# Side-chain replacements in a minibinder against a DUF1579 protein

The target was a DUF1579 domain-containing protein from Burkholderiales.

Target sequence: MRFQHTIIFIALCAVFLPATGQNKPQNDTKEVLSCTAAKDLVNTDLFGAWTLELQGNITTRLTMERNPEFAESLAGNFLLSNMRHDIFGDIEDGALDLEESNNGKDIIAIWKGRVQEGSCGKAISGQRRLTSSGVEQSFVLRRAGW

Starting binder sequence: MDELDEFLETLSDEELKALIEYVRENRIMTIKELMELKSRAYYILARNKERRRQRRGGGAAAAAQ

Here is the predicted structure of the unmutated complex.
């Protein structure tokens, strides 16, 4: 007698459990990543790897990270002609300003760029100017897939 | 507060930005000296921006005085 009622209660629970069917289709990563507006980007949004395209068919990898000495600023590096170049700077109001050195001391170039409209902060373009000559090259910084 | 900070405090926001740009363009400083200047100037700019935000939050009422 009592065994029969126990089975009935268990069956009712089992029926509802599968019906929740939530095995739930995993609602994992369906989150839509929102796009920070260009004017709202901050330095930490730029950390990581970029592809640098310089005028003259030069393409190389550039990385940005927190400046270890001035934590509110960017630091980064890239290779040019197999030589390491260091960059330092900031993004504010959609504008990227960088200083470049290849000897840890002298500023050899100044970069002025803007985040490309509609890129979700993933493409930045502008001019790199050599300080000794005033010669400018256009540049583009792109994230993977941009 | 040292003498550089005292001087920088006398400048308007636009004068601070112009100073940084001038130093960058004319190779007056090493990369490390420029980063130090920028760190000090950016503190002042951020503080001034916050002060303006706070005034605007109550500024319309204050302007009626």
């Amino acid at each position: 007698m009592r065994f029969q009622h126990t089975i009935i209660f268990i069956a009712l629970c089992a029926v509802f459990l599968p019906a929740t069917g939530q095995n739930k289709p995993q609602n994992d990563t369906k989150e839509v990543l929102s796009c920070t507006a260009a004017k709202d980007l901050v330095n930490t949004d730029l950390f990581g790897a970029w592809t640098l395209e310089l005028q003259g068919n030069i393409t190389t990898r550039l990385t940005m990270e927190r400046n270890p000495e001035f934590a509110e600023s960017l630091a980064g590096n890239f290779l040019l002609s197999n030589m390491r170049h260091d960059i330092f700077g900031d993004i504010e109001d959609g504008a990227l300003d960088l200083e470049e050195s290849n000897n840890g001391k002298d500023i050899i170039a100044i970069w002025k760029g803007r985040v490309q409209e509609g890129s979700c902060g993933k493409a930045i373009s502008g001019q790199r100017r050599l300080t000794s000559s005033g010669v400018e090259q256009s540049f583009v910084l792109r994230r993977a897939g941009w | 507060m040292d003498e550089l900070d005292e001087f920088l405090e006398t400048l308007s926001d636009e004068e601070l930005k112009a100073l940084i740009e001038y130093v960058r363009e004319n190779r007056i400083m090493t990369i490390k000296e420029l980063m130090e200047l920028k760190s000090r100037a950016y503190y002042i700019l951020a503080r001034n921006k916050e002060r303006r935000r706070q005034r605007r939050g109550g500024g319309a009422a204050a302007a009626a005085q």

All structures and binding outcomes here were predicted by a model, not measured in a laboratory.

## Design 1: M29Y+K32Q+Y42P

Binder loop residue M29 grazed target I107. In binder helix 3, K32 formed a salt bridge with target E69, and Y42 packed against and hydrogen-bonded to target D90. Upon these replacements, the complex was predicted to form far less readily than with the starting design. No reliable bound arrangement emerged. Proline may have disrupted the helix, although its effect was not isolated.

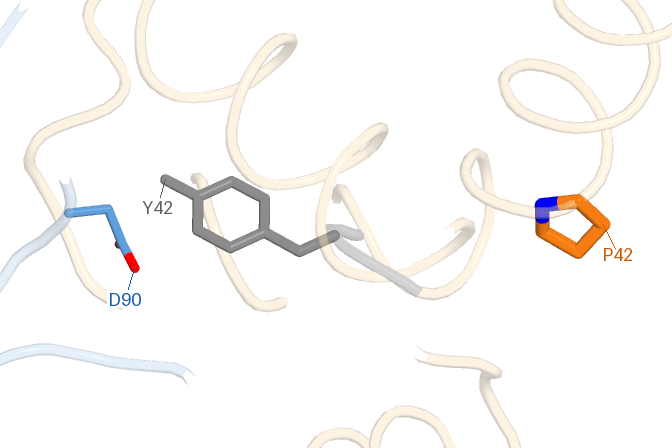
Y42P overlaid on the earlier pose near target D90, with the old side chain gray, the new one orange and target residues blue. These views use one predicted model apiece and draw its polar contacts as dashes; some don't hold up in repeat predictions, and the text doesn't count them.

## Design 2: R24Y+M29A

R24, in binder helix 2, formed salt bridges with target D97 and E99, touched I110 and hydrogen-bonded to the L98 backbone. Binder M29 brushed target I107. The predicted consequence was weakened binding. Y24 kept only the I110 contact, while A29 behaved like methionine, so the loss of positive charge beside an acidic strand was the likelier cause.

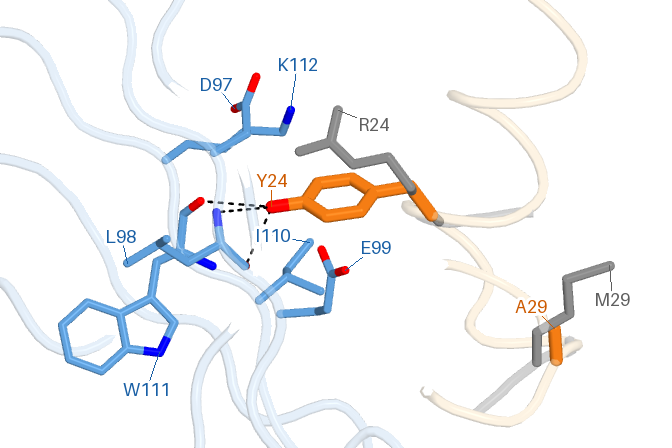
R24Y+M29A near target D97, E99 and I110, with the old binder overlaid on the new pose.

## Design 3: E21D+A60G

E21, in binder helix 2, paired with target K112, whereas A60 in helix 3 had no lasting partner. The replacements yielded a binder predicted to grip about as firmly as the starting design, which was retained. The shorter D21 lost the salt bridge, suggesting that this pair was dispensable.

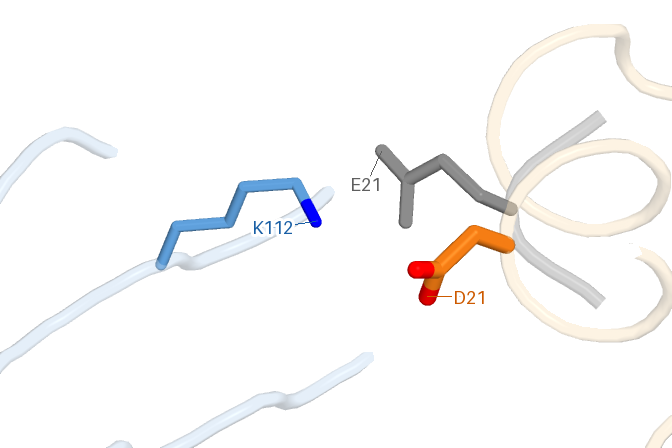
E21D beside target K112.

## Design 4: R24Y+E25L+K32R

Binder R24 bridged target D97 and E99, its helix neighbor E25 paired with target K112, and binder K32 with target E69. The combination was computed to be unfavorable for binding. R32 preserved its salt bridge, but Y24 merely rested against target E99 and I110, and L25 skimmed target R129. The lost charge pairs probably outweighed a new contact between binder L4 and target F3.

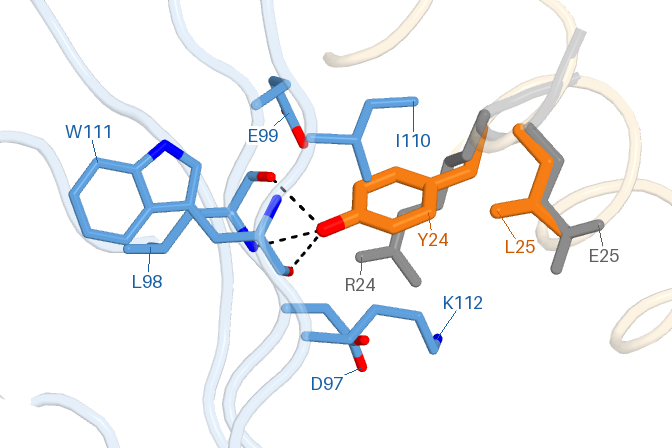
R24Y+E25L near target D97, E99 and K112, with the old binder overlaid on the new pose.

## Design 5: E21R+L34G+M35V

Binder E21 paired with target K112. In helix 3, L34 lay against target E99 and I107, and M35 against target F70 and F88. The predicted binding outlook was strongly negative, and the binder could not be placed with confidence. Glycine and valine may have reduced packing and destabilized the helix, while R21 could have repelled K112.

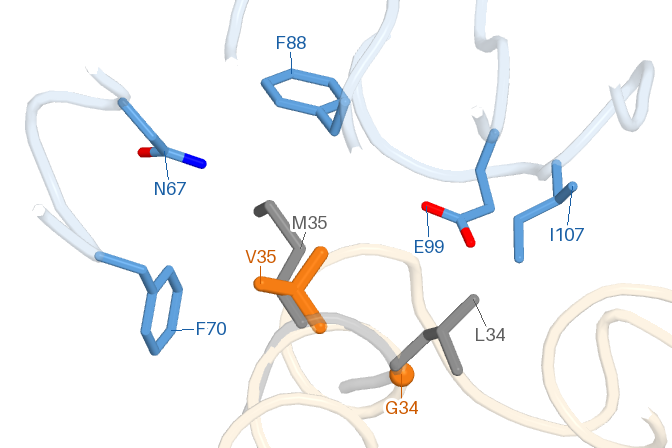
L34G+M35V overlaid on the earlier pose near target F70, F88, E99 and I107.

## Design 6: M29Y+T30E+K32A

In the binder loop, M29 grazed target I107 and T30 leaned on target K105. Binder K32 paired with target E69. After the replacements, the binder was expected to bind far more loosely. Its position was too uncertain for contacts to explain why. As in design 1, a bulky Y29 accompanied the loss of K32, and either could have contributed.

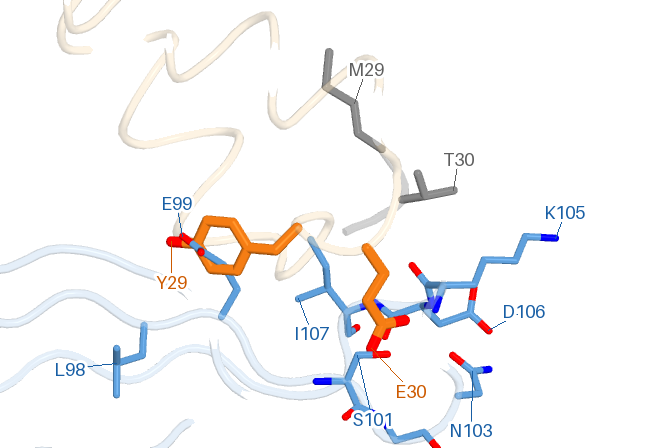
M29Y+T30E overlaid on the earlier pose near target K105 and I107.

## Design 7: R24Y+K32E+E36D

Binder R24 and K32 formed salt bridges with target carboxylates, and E36 in helix 3 touched target F70. Upon replacement, the modelled complex formed far less readily, with no dependable geometry. Removing both positive charges, and putting an acid near target E69, probably spoiled the match to this acidic surface.

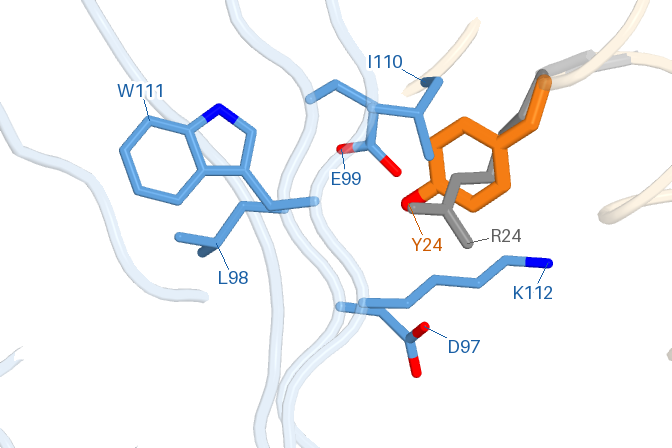
R24Y overlaid on the earlier pose near target D97, E99 and I110.

## Design 8: R24L+M35I

Binder R24 paired with target D97 and E99, while M35 met the rings of target F70 and F88. The computed consequence was weaker binding. I35 still touched both rings. L24 lay against target E99 and I110 without salt bridges, and binder E25 lost target K112. Like tyrosine, leucine seemed unable to make up for arginine's charge through packing.

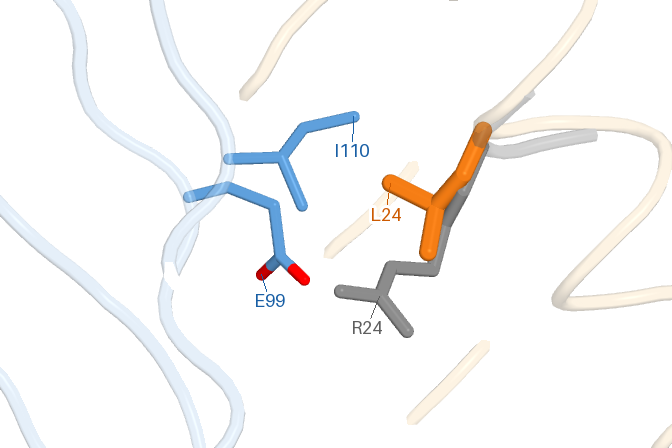
R24L near target E99 and I110, with the old binder overlaid on the new pose.

## Design 9: E14R+K17R+M29L

E14 and K17, in binder helix 2, had no persistent target contacts, and loop residue M29 only brushed target I107. The replacements yielded a binder predicted to grip more firmly than the starting design, and all three were carried forward.

R14 reached target A19, R17 formed a salt bridge with target E92, and L29 settled against F3 and I7 of the target's N-terminal helix. Binder L4 and L19 also gained contacts with target F3 and I7, respectively. Both the added charge pair and the covering of a hydrophobic helix plausibly helped, but their shares could not be separated.

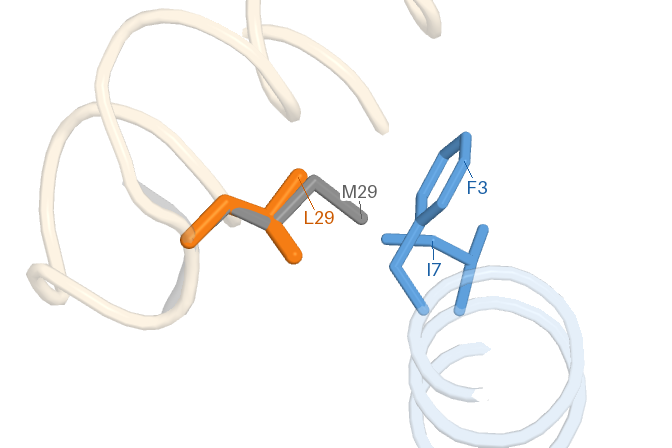
M29L near target F3 and I7, with the old binder overlaid on the new pose.

## Design 10: R14E+R24E+K32E

Binder R14 touched target A19, R24 paired with target D97 and E99, and K32 with target E69. Reversing these charges was predicted to be highly unfavorable relative to design 9, the best design so far. No credible complex was found, probably because glutamates would have faced the target's own acids.

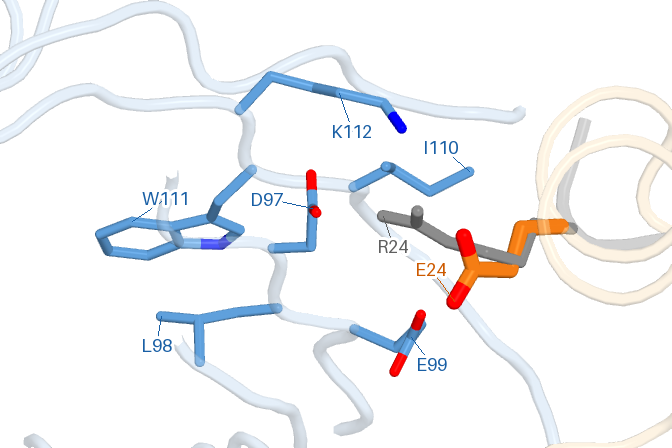
R24E with target D97, E99 and I110.

## Design 11: E21W+Y22L+R24Y

Along binder helix 2, E21 paired with target K112, Y22 covered target I10 and A14, and R24 bridged target D97 and E99. The computed binding outlook was sharply negative, and the binding mode was unresolved. R24Y had appeared in milder setbacks, so the bulky W21 or the loss of the Y22 ring may have added to the damage.

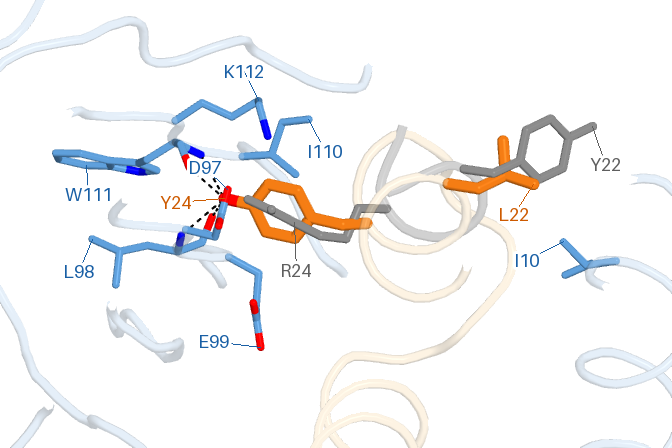
Y22L+R24Y with target I10, D97 and E99.

## Design 12: R14E+L29M+M35A

Binder R14 contacted target A19, L29 target F3 and I7, and M35 target F70 and F88. After the replacements, the binder was predicted to bind more loosely than design 9. E14 lost its partner, M29 again only grazed target I107, and A35 reached F70 alone. Binder K38 also exchanged target D90 for D97. Reduced hydrophobic contact at both patches was a plausible cause, despite the retained R17.

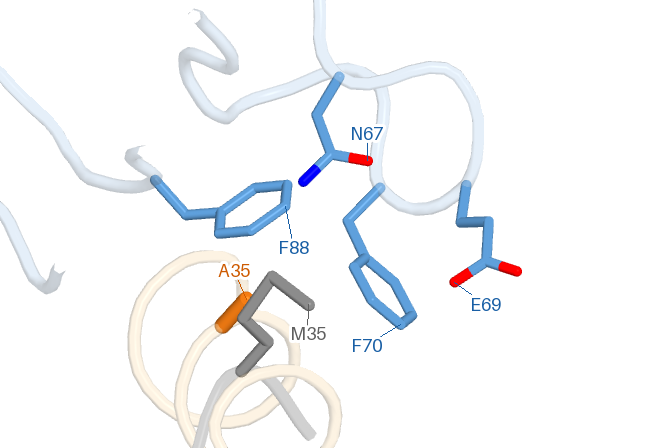
M35A with target F70 and F88.

## Design 13: R27Q+L34F

Binder loop residue R27 rested on target T131, and L34 in helix 3 on target E99 and I107. Upon these replacements, the complex was predicted to form more readily than with design 9, and both were kept. Q27 and F34 retained the same partners, while binder R24 lost its hydrogen bond to target L98. The contacts did not explain the gain, though the larger ring may have filled the space beside I107 better.

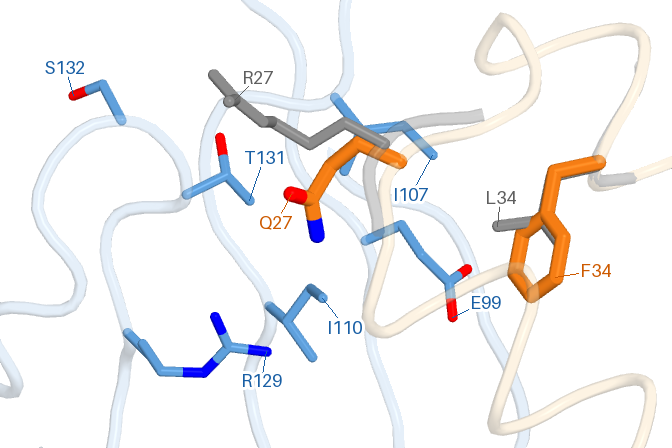
R27Q+L34F with target E99, I107 and T131.

## Design 14: E15Q+I28L+I31L

E15, in binder helix 2, had no regular partner, and loop residue I28 touched target I10. I31, in helix 3, sat among target F88, E99, S101, G104, K105 and I107, with a backbone hydrogen bond to K105. The predicted consequence was strengthened binding over design 13, making this the best design so far, with all three replacements carried forward.

Q15 skimmed target F16 and L28 stayed on I10. L31 kept the backbone bond and its neighbors other than E99 and S101. Added contact was thus no obvious explanation. Leucine's greater helix propensity or the removal of a negative charge might have helped.

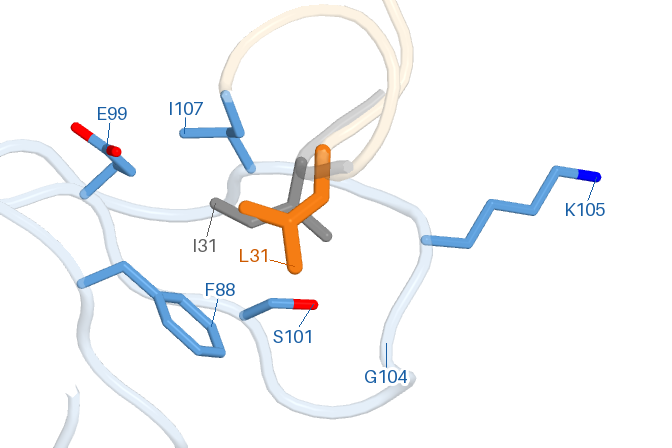
I31L with target F88, G104, K105 and I107.

## Design 15: L28V+E36D

Binder L28 lay against target I10, and E36 against target F3 and F70. The replacements yielded a binder expected to grip less firmly than design 14. V28 and D36 kept those partners, and some contacts appeared elsewhere, leaving the cause unclear. The shorter side chains may have fitted less snugly, and aspartate generally suits helices less well than glutamate.

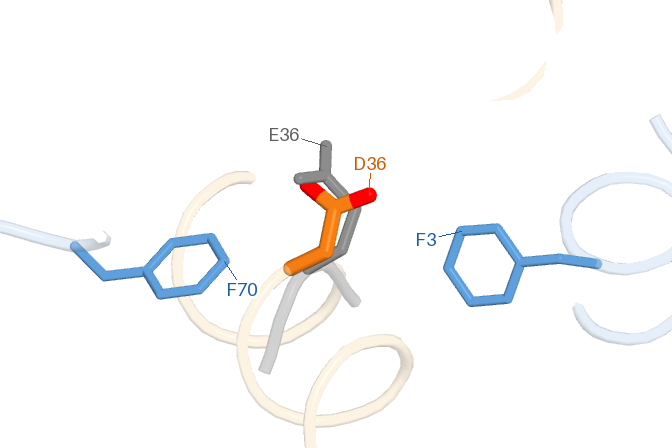
E36D with target F3 and F70.

## Design 16: E6A+T30P+Y42L

E6, in binder helix 1, had no stable target contact, loop residue T30 brushed target K105, and Y42 lay against target D90. This set was modelled as unfavorable for binding. The new residues made much the same contacts, but binder Q27 left target T131 and K38 gained target D97. Proline may have reshaped the loop, or leucine may have substituted poorly for the broad tyrosine ring.

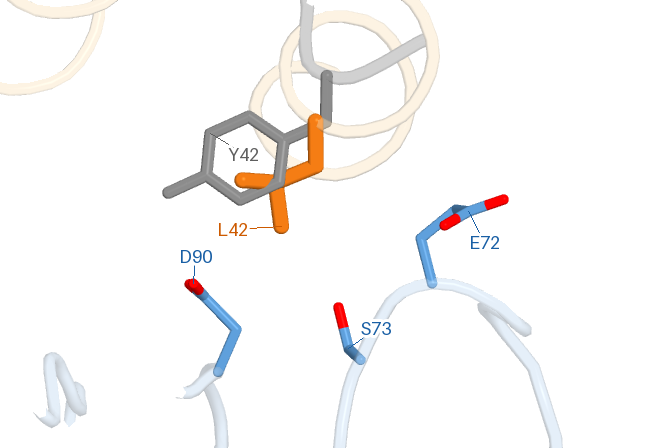
Y42L with target E72, S73 and D90.

## Design 17: R14E+V23Q+L37I

In binder helix 2, R14 hydrogen-bonded to the target A19 backbone and V23 grazed target I10. L37, in helix 3, touched target I7. The predicted binding outlook was strongly negative. E14 lost the hydrogen bond, while Q23 and I37 kept their partners. Binder F7 and L29 lost target I8 and I7, respectively, suggesting a poorer fit around the target helix that no single replacement could be blamed for.

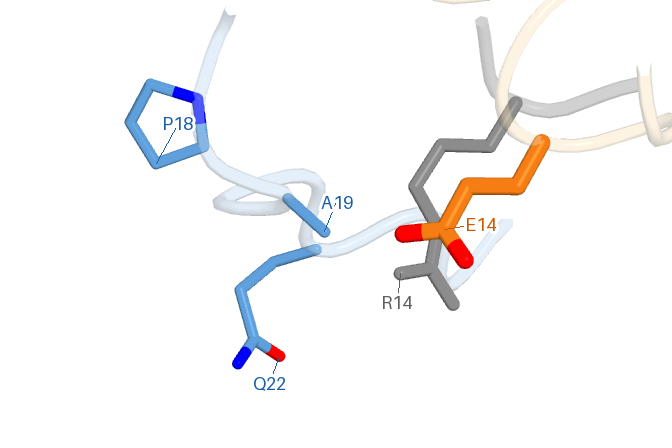
R14E with target P18, A19 and Q22.

## Design 18: L4F+K38E

L4, in binder helix 1, touched target F3, Q4 and I7. K38, in helix 3, formed salt bridges with target D90 and E99. After the replacements, the binder was predicted to bind far more loosely than design 14. F4 kept its partners and added target I8, but E38 sat close to both carboxylates. Turning attraction into repulsion was the likeliest cause.

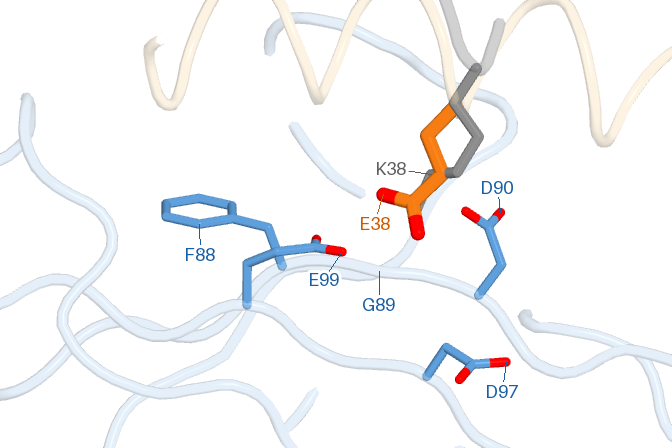
K38E with target D90, D97 and E99.

## Design 19: L19I+K38L+S39A

L19, in binder helix 2, contacted target A11. Binder K38 bridged target D90 and E99, and neighboring S39 touched target F70 and hydrogen-bonded to E72. Upon replacement, the complex was predicted to form far less readily, and no trustworthy placement emerged. L38 and A39 could not supply those polar bonds, which, together with design 18, suggested a need for positive charge at position 38.

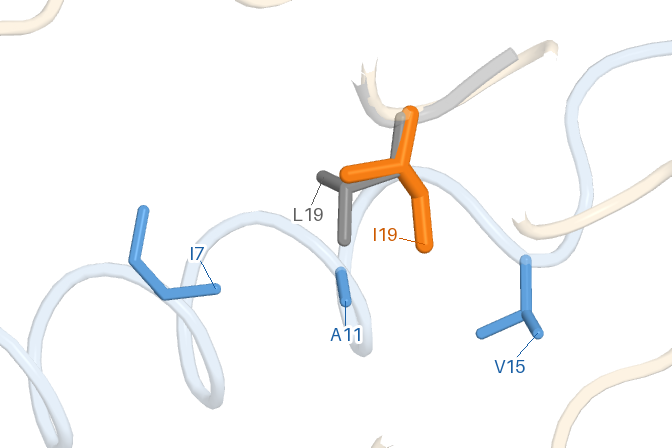
L19I overlaid on the earlier pose near target I7, A11 and V15.

## The best design and what the predictions favored

Design 14 was the best overall, with far better predicted binding than the start and a confidently modelled interface. It carried E14R+E15Q+K17R+R27Q+I28L+M29L+I31L+L34F.

Final binder sequence: MDELDEFLETLSDRQLRALIEYVRENQLLTLKEFMELKSRAYYILARNKERRRQRRGGGAAAAAQ

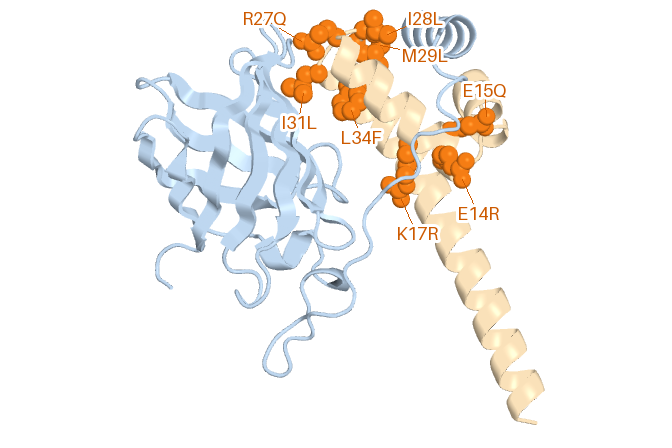
The final complex, with the target pale blue, the binder pale orange and side chains that differ from the start as orange spheres.

The predictions favored positive side chains facing the target's acids: binder R24 at target D97 and E99, K38 at D90 and E99, K32 at E69, and R17 at E92. Every design that removed the positive charge at 24, 32 or 38 fared worse, though always alongside other replacements.

They also favored hydrophobic coverage of two regions. Binder L4, F7, L19, Y22, L28, L29 and L37 lined the target's N-terminal helix, with R14 reaching the backbone just beyond it. Binder L31, F34 and M35 covered target F70, F88 and I107, flanked by binder S39 and Y42.

The binder's E21 salt bridge appeared expendable. The predictions argued against neutral or acidic residues at the basic anchors, smaller side chains at 28, 34, 35 and 36, and proline at 30 or 42.